# Designing a minibinder against polyhydroxyalkanoic acid synthase

The target is polyhydroxyalkanoic acid synthase from Myxococcia, possibly a single domain of it.

Target sequence: MRHSIAHDLTPDMAQKTARAACDHYTTRFAKYEARIVWRDVSNADISFSAKGLRITGKVAVLAQNLVVDIDIPFLLRPFQGRAVDIVQRELNKWIAKAKSGEIV

Starting binder: SGFAKAVAEFYMDVMAGEDAKDVAEDVILQWKKRLKKPGLSDNQKKALEAAIKALEDNKDKLSDEALRKLIKEALITFFSIMLANS

The predicted pose of the binder on its target:
């Protein structure tokens, strides 16, 4: 599942926003050993695991888009549409935080 | 079945911020869609129909917490069927 959300943030703010968002969800899902590995300032690998469940994905910070690409496991594919809706809402929330000055 | 339970638990943690009635309706919708497709045994159809009925009968009667527990049990059934047919 790949989803792209437009933003009008500066490159610096887009990168800070993506890092803040990734740090938040890594903490929220710590019980699933959530991890993020930034390959460079704009690209990260993400993973979650628990009891045989493994979910991996990528985050890309582009000039005018934030891209999230998650490998949806077989059992969760019926709910992929809901996953897209959640990702879109969460990314828009983080972009709004950045515009209101909440991202340092 | 342990794997099905782990996936159901993860899904419910992802959905923790969502209204439990909306989560139940999504689950009911997807399972009704699955019932329309071939490849389920009679026992699998009955199990899925019973899980749908339990959600439909109770989604407006239960507290949010109780409904989330019922949804998780229903998801375990659904994912167990998906694994058996994979």
């Amino acid at each position: 599942m790949r989803h792209s959300i437009a933003h009008d943030l500066t490159p610096d703010m887009a990168q800070k926003t993506a890092r803040a968002a990734c740090d938040h969800y890594t903490t929220r899902f710590a019980k699933y050993e959530a991890r993020i590995v930034w390959r460079d300032v704009s690209n990260a690998d993400i993973s979650f695991s628990a009891k045989g469940l493994r979910i991996t994905g990528k985050v890309a910070v582009l000039a005018q888009n934030l891209v999230v690409d998650i490998d949806i496991p077989f059992l969760l594919r019926p709910f992929q549409g809901r996953a897209v809706d959640i990702v879109q809402r969460e990314l828009n929330k983080w972009i709004a935080k950045a515009k209101s000055g909440e991202i340092v | 079945s342990g794997f099905a339970k782990a996936v159901a638990e993860f899904y419910m943690d992802v959905m923790a911020g969502e209204d439990a009635k909306d989560v139940a309706e999504d689950v009911i919708l997807q399972w009704k869609k699955r019932l329309k497709k071939p490849g389920l045994s009679d026992n699998q159809k009955k199990a899925l129909e019973a899980a749908i009925k339990a959600l439909e009968d109770n989604k407006d009667k239960l507290s949010d917490e109780a409904l989330r527990k019922l949804i998780k049990e229903a998801l375990i059934t659904f994912f167990s069927i998906m694994l058996a047919n994979s």

All structures and binding changes here come from a computational model, not from measurement.

## Round 1: D13N/E18R/L75I/F79R

What happens when the binder trades two acids and two hydrophobic residues?

Prediction: The variant scores far below the starting design, with no reliable pose. Originally, binder D13 and E18 pair with target K31 and R89, while binder F79 rests against target L75 and F79. Removing acids and adding arginines plausibly suits this basic, greasy surface poorly.

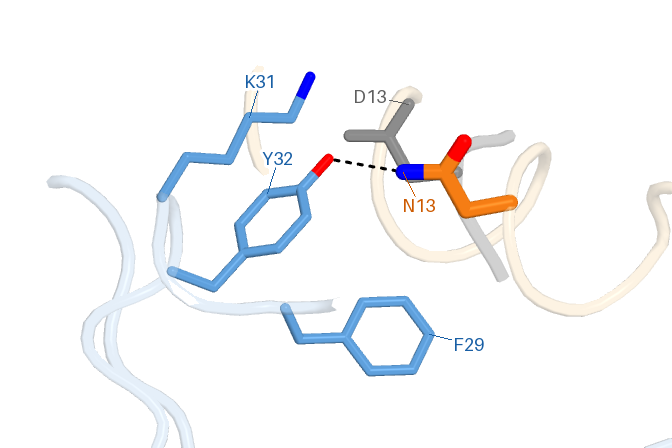
D13N near target F29, K31 and Y32, with the old side chain gray, the new one orange and target residues blue. Dashes in these pictures mark polar contacts in a single prediction; the discussion ignores those that don't recur across predictions.

## Round 2: F3Y/E9R/Y11D/D13F

Can the binder's first helix take these four replacements?

Prediction: Binding is expected to be far weaker, and no dependable pose emerges. Y11D puts a charge where a ring met target L76 and F79, while D13F removes the acid that hydrogen-bonded to target Y32. Either could be costly.

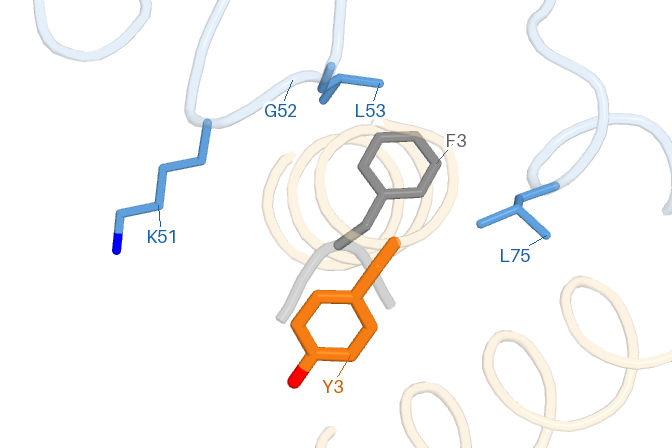
F3Y, laid onto the earlier pose, beside target K51, G52, L53 and L75.

## Round 3: F10L/D13E/A16E/Q30N

Do mostly conservative replacements make a difference?

Prediction: This is a much poorer predicted binder. Binder L10 leaves target L53, I55 and L76 for F48 and A50. The longer E13 loses its bonds to target K31 and Y32, suggesting that reach matters as well as charge.

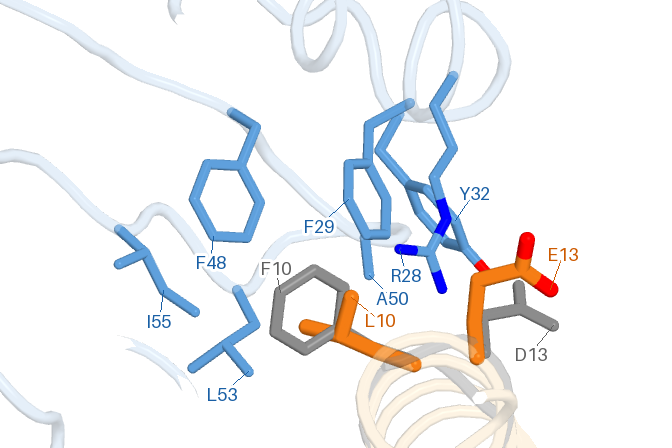
F10L/D13E among target R28, F29, Y32, F48, A50, L53 and I55.

## Round 4: E9V/D13Q/E18Q/F79Y

What if three binder acids become neutral and a ring gains a hydroxyl?

Prediction: The set is predicted to diminish binding sharply, leaving the pose uncertain. Glutamines cannot reproduce the salt bridges to target K31 and R89, which may explain part of the drop.

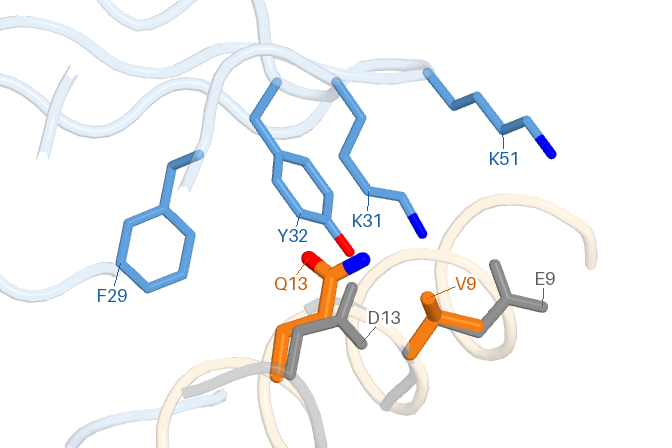
D13Q/E9V, laid onto the earlier pose, near target F29, K31, Y32 and K51.

## Round 5: G17N/M82S

How do polar residues fare in the binder's first loop and fourth helix?

Prediction: The pair scores above the starting design and becomes the current lead. Binder N17 now brushes target R28. Binder M82 lay against target F74, L75 and P78, whereas serine only grazes the first two. This thinner packing does not explain the gain.

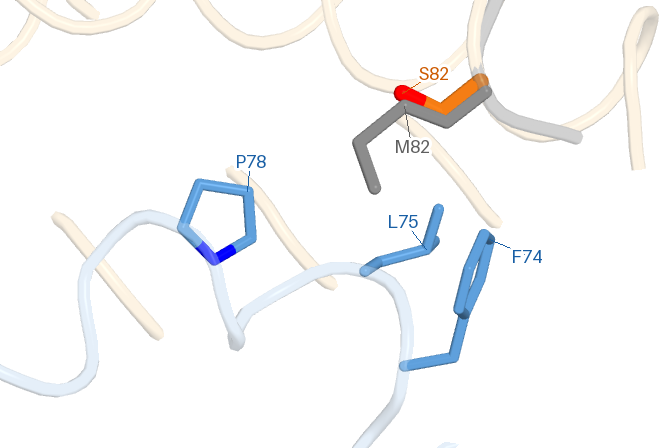
M82S beside target F74, L75 and P78.

## Round 6: V14I/F79W

Is there room for more bulk in helices 1 and 4?

Prediction: This variant is expected to be a weaker binder than the current lead. Binder W79 adds a hydrogen bond to the backbone of target L75, but I14 loses valine's backbone bond to target R28, and binder V7 leaves target L75 and L76. The larger side chains may unseat helix 1.

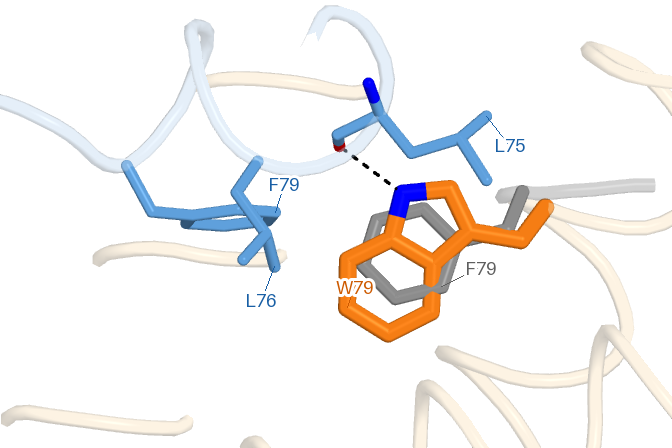
F79W against target L75, L76 and F79.

## Round 7: N17A/L75F

What about a smaller loop residue and a new ring in helix 4?

Prediction: The design scores far below the current lead. Binder A17 gives up a light touch on target R28, and binder F75 meets target F79 just as leucine did. These small contact changes leave the large drop unexplained.

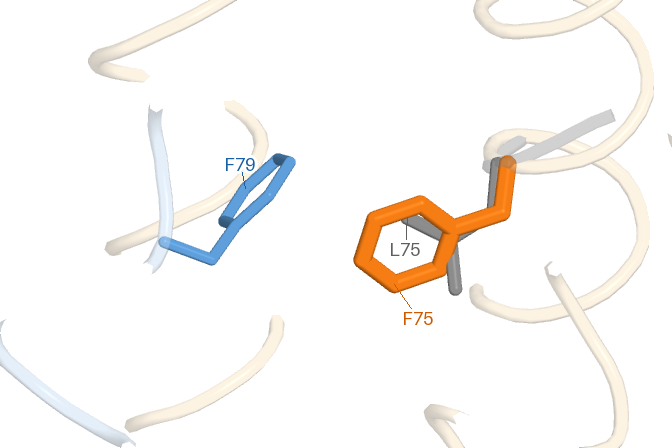
L75F beside target F79.

## Round 8: F10N/Y11F/N17V/E18Q

How does reworking the first helix and its loop turn out?

Prediction: It yields a far poorer predicted binder with no trustworthy pose. Asparagine is an unlikely substitute for binder F10 among target Y32, L53, I55 and L76, and E18Q removes the charge facing target R89.

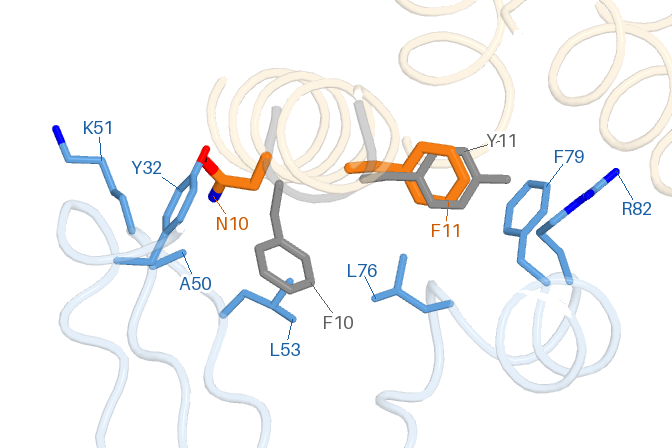
F10N/Y11F near target Y32, A50, K51, L53, L76, F79 and R82.

## Round 9: A16E/N17M

Do longer side chains in the binder's loop matter?

Prediction: The variant scores level with the current lead and is not kept. Both positions only skim target R28, before and after, so the new acid gains no salt bridge.

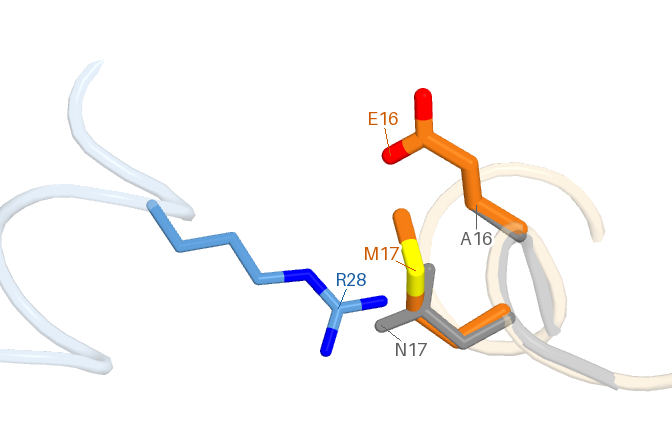
A16E/N17M near target R28.

## Round 10: Y11F/D22E/F78Y/S82E

What comes of replacements spread across three helices?

Prediction: Together they are predicted to boost binding, and all four enter the current lead. Binder E22 forms a salt bridge with target R82, which the shorter aspartate hardly reached. Binder F11 stays on target L76 and F79, E82 settles against target L75, and Y78 loosens its contact with target P78. The bridge is a plausible contributor, though no replacement is tested alone.

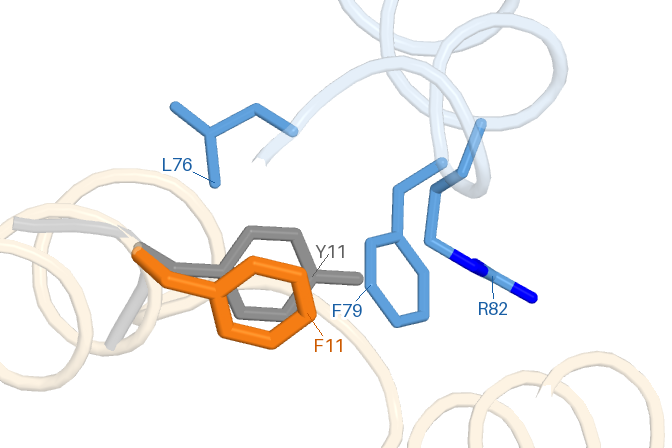
Y11F beside target L76, F79 and R82.

## Round 11: F3W/E18D/Q30I/F79L

What if one ring grows and another goes, alongside two other replacements?

Prediction: A weaker binder is expected. Binder W3 loses target G52 and L53, L79 has no steady partner, and I30 cannot hydrogen-bond to the backbone of target P78. Binder D18 keeps its salt bridges, so lost packing seems the likelier cause.

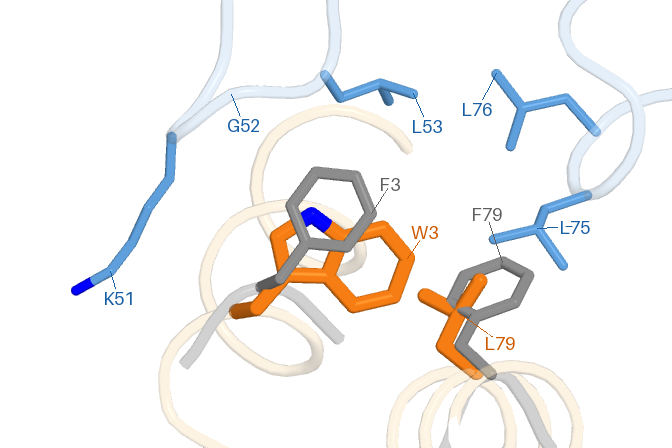
F3W/F79L near target K51, G52, L53, L75 and L76.

## Round 12: A6Y/D13V/A16D/E18F

Can hydrophobic residues stand in for the binder's acids?

Prediction: This set scores far below the current lead. Binder V13 loses the bonds to target K31 and Y32, and F18 forfeits the bridges to target R82 and R89. The wider packing of binder Y6, reaching target Y32, A50 and L53, apparently cannot compensate.

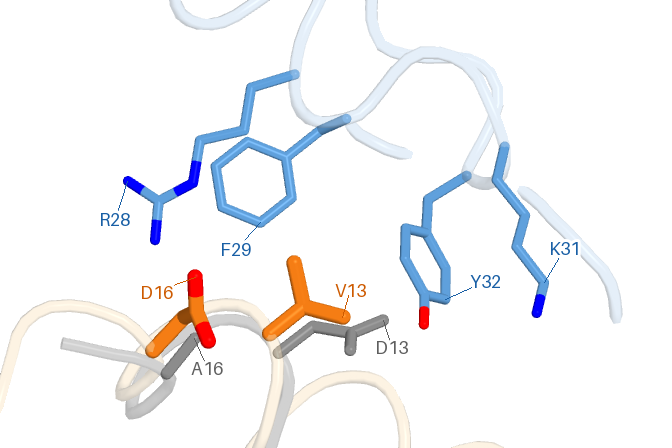
D13V/A16D near target R28, F29, K31 and Y32.

## Round 13: F11Y/E82L

What follows from restoring a hydroxyl in helix 1 and placing leucine in helix 4?

Prediction: The result is a poorer predicted binder. Binder Y11 meets the same target L76 and F79, while L82 adds packing on target F74. The contacts offer no clear reason for the decline.

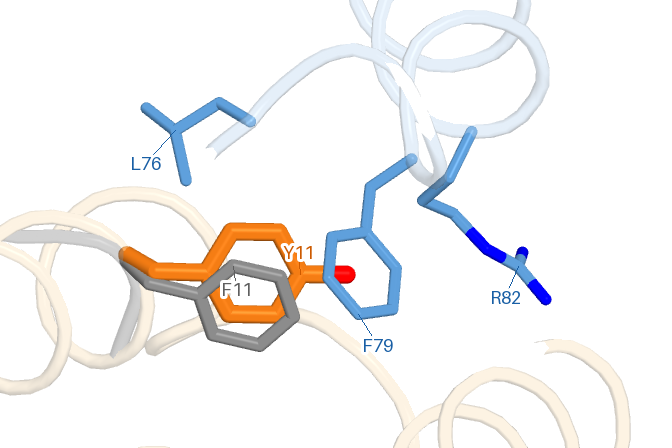
F11Y beside target L76, F79 and R82.

## Round 14: F3M/E9D

Does helix 1 need a ring near its start?

Prediction: Expected binding is essentially unchanged, so the current lead stays. Binder M3 retains only target G52, letting go of K51, L53 and L75, while D9 gains a backbone hydrogen bond to target Y32. Either the ring is dispensable or the changes offset each other.

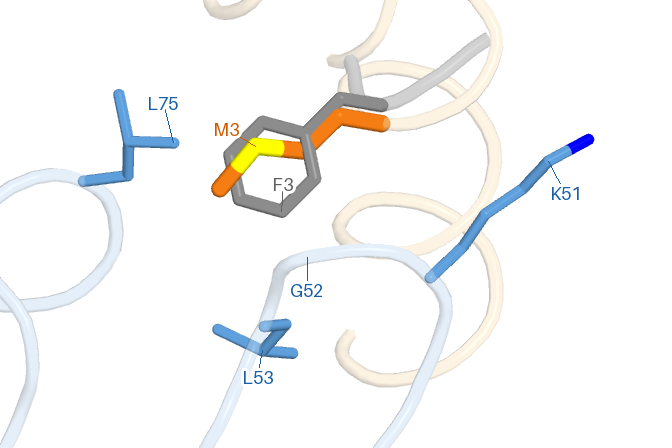
F3M near target K51, G52, L53 and L75.

## Round 15: A6F/V27I

What does extra hydrophobic bulk do in helices 1 and 2?

Prediction: The pair scores on a par with the current lead and is set aside. Binder F6 extends from target K51 to Y32, A50 and L53, and I27 stays on target F79. Binder V7 and F11 lose target L76, perhaps cancelling that gain, while E9 takes over target K31 from D13.

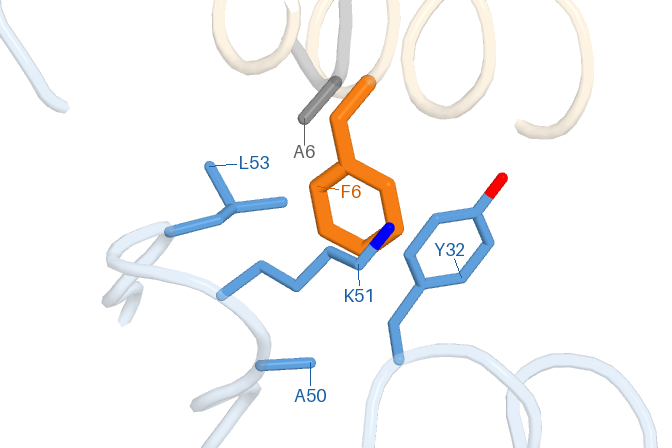
A6F against target Y32, A50, K51 and L53.

## Round 16: F10I/E18L

Can aliphatic side chains replace a ring and a loop acid?

Prediction: They are predicted to diminish binding. Binder I10 shifts from target I55 and L76 toward F48 and A50, much as leucine did. Binder L18 touches target R82 but cannot pair with its charge or that of R89. Both losses may count.

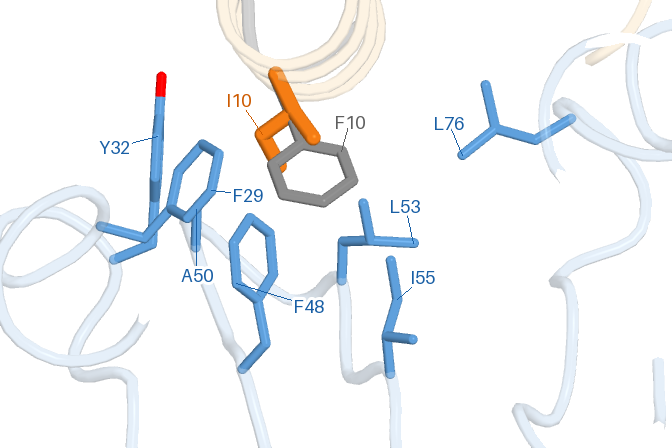
F10I among target F29, Y32, F48, A50, L53, I55 and L76.

## Round 17: F3W/V23Q/Q30I/E82M

How do F3W and Q30I fare in different company?

Prediction: The variant scores below the current lead. Binder W3 hydrogen-bonds to the backbone of target K51 and G52 but loses L53, and M82 only grazes target F74 and L75. As in round 11, binder V7 leaves target L75 and L76, so tryptophan may displace the helix.

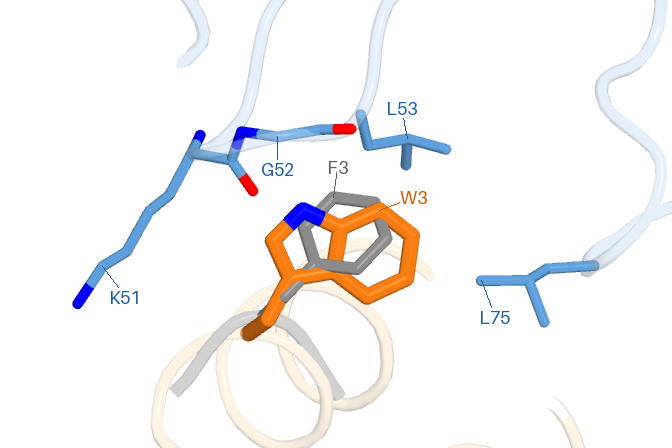
F3W beside target K51, G52, L53 and L75.

## Round 18: F3E/F10M/E18N/D26E

What if two rings in helix 1 go and two acids change?

Prediction: The design is expected to be a weaker binder. Binder E3 keeps little of phenylalanine's packing, and M10 loses target L53 and L76. Neither N18 nor E26 bridges to target R82, so packing and charge pairing probably both suffer.

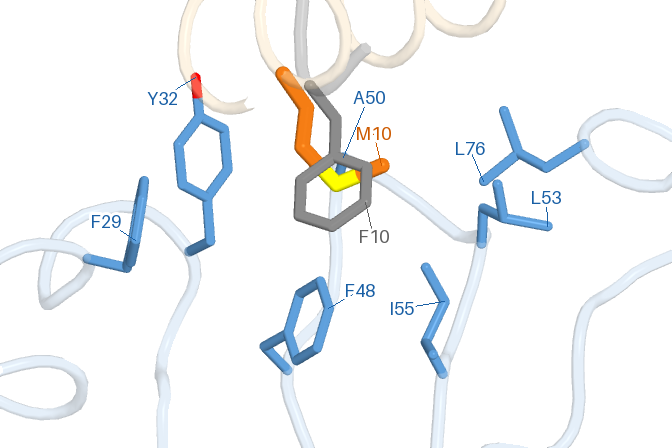
F10M among target F29, Y32, F48, A50, L53, I55 and L76.

## Round 19: E9L/F11W/Q30F/L83K

What do larger rings and relocated charge bring?

Prediction: Predicted binding holds about steady, and the current lead stands. Binder W11 stays on target L76 and F79, while K83 eases away from target L75. Binder F30 still covers target P78 and F79 without glutamine's hydrogen bond, suggesting that bond is replaceable.

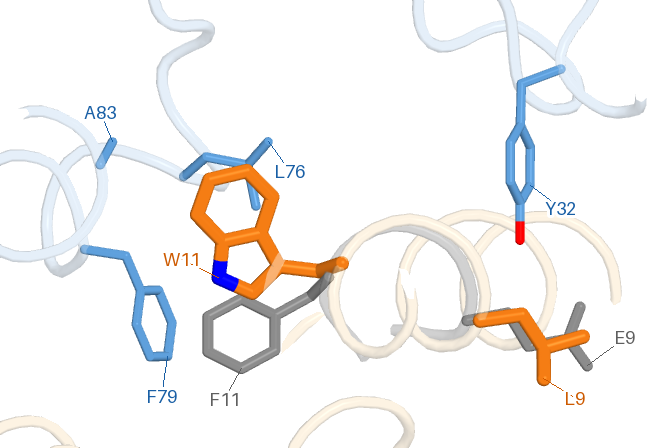
F11W/E9L near target Y32, L76, F79 and A83.

## What the target wants

The best design comes from round 10 and carries Y11F/G17N/D22E/F78Y/M82E. It scores above the start, with a confidently modelled interface.

Final binder: SGFAKAVAEFFMDVMANEDAKEVAEDVILQWKKRLKKPGLSDNQKKALEAAIKALEDNKDKLSDEALRKLIKEALITYFSIELANS

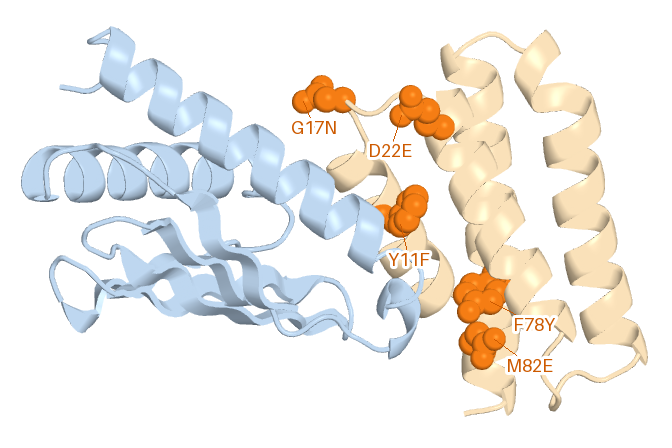
The final complex, with the target pale blue, the binder pale orange and side chains that differ from the start as orange spheres.

Because replacements always come in groups, each preference is an inference. The predictions favor a hydrophobic center: binder F10 against target Y32, L53, I55 and L76, an aromatic residue at binder 11 against target L76 and F79, and binder L75 and F79 against target F79 and L75, respectively.

Around it, they favor acids facing the target's basic residues: binder D13 at target K31 and Y32, binder E18 at target R82 and R89, and binder E22 and D26 at target R82. Polar serine or glutamate at binder 82 accompanies the gains, while binder positions 6, 9 and 16 appear tolerant.

The predictions argue against replacing binder D13 or F10, neutralizing E18, altering binder L75 or F79, and putting tryptophan at position 3. Added contacts alone are no assurance of stronger predicted binding.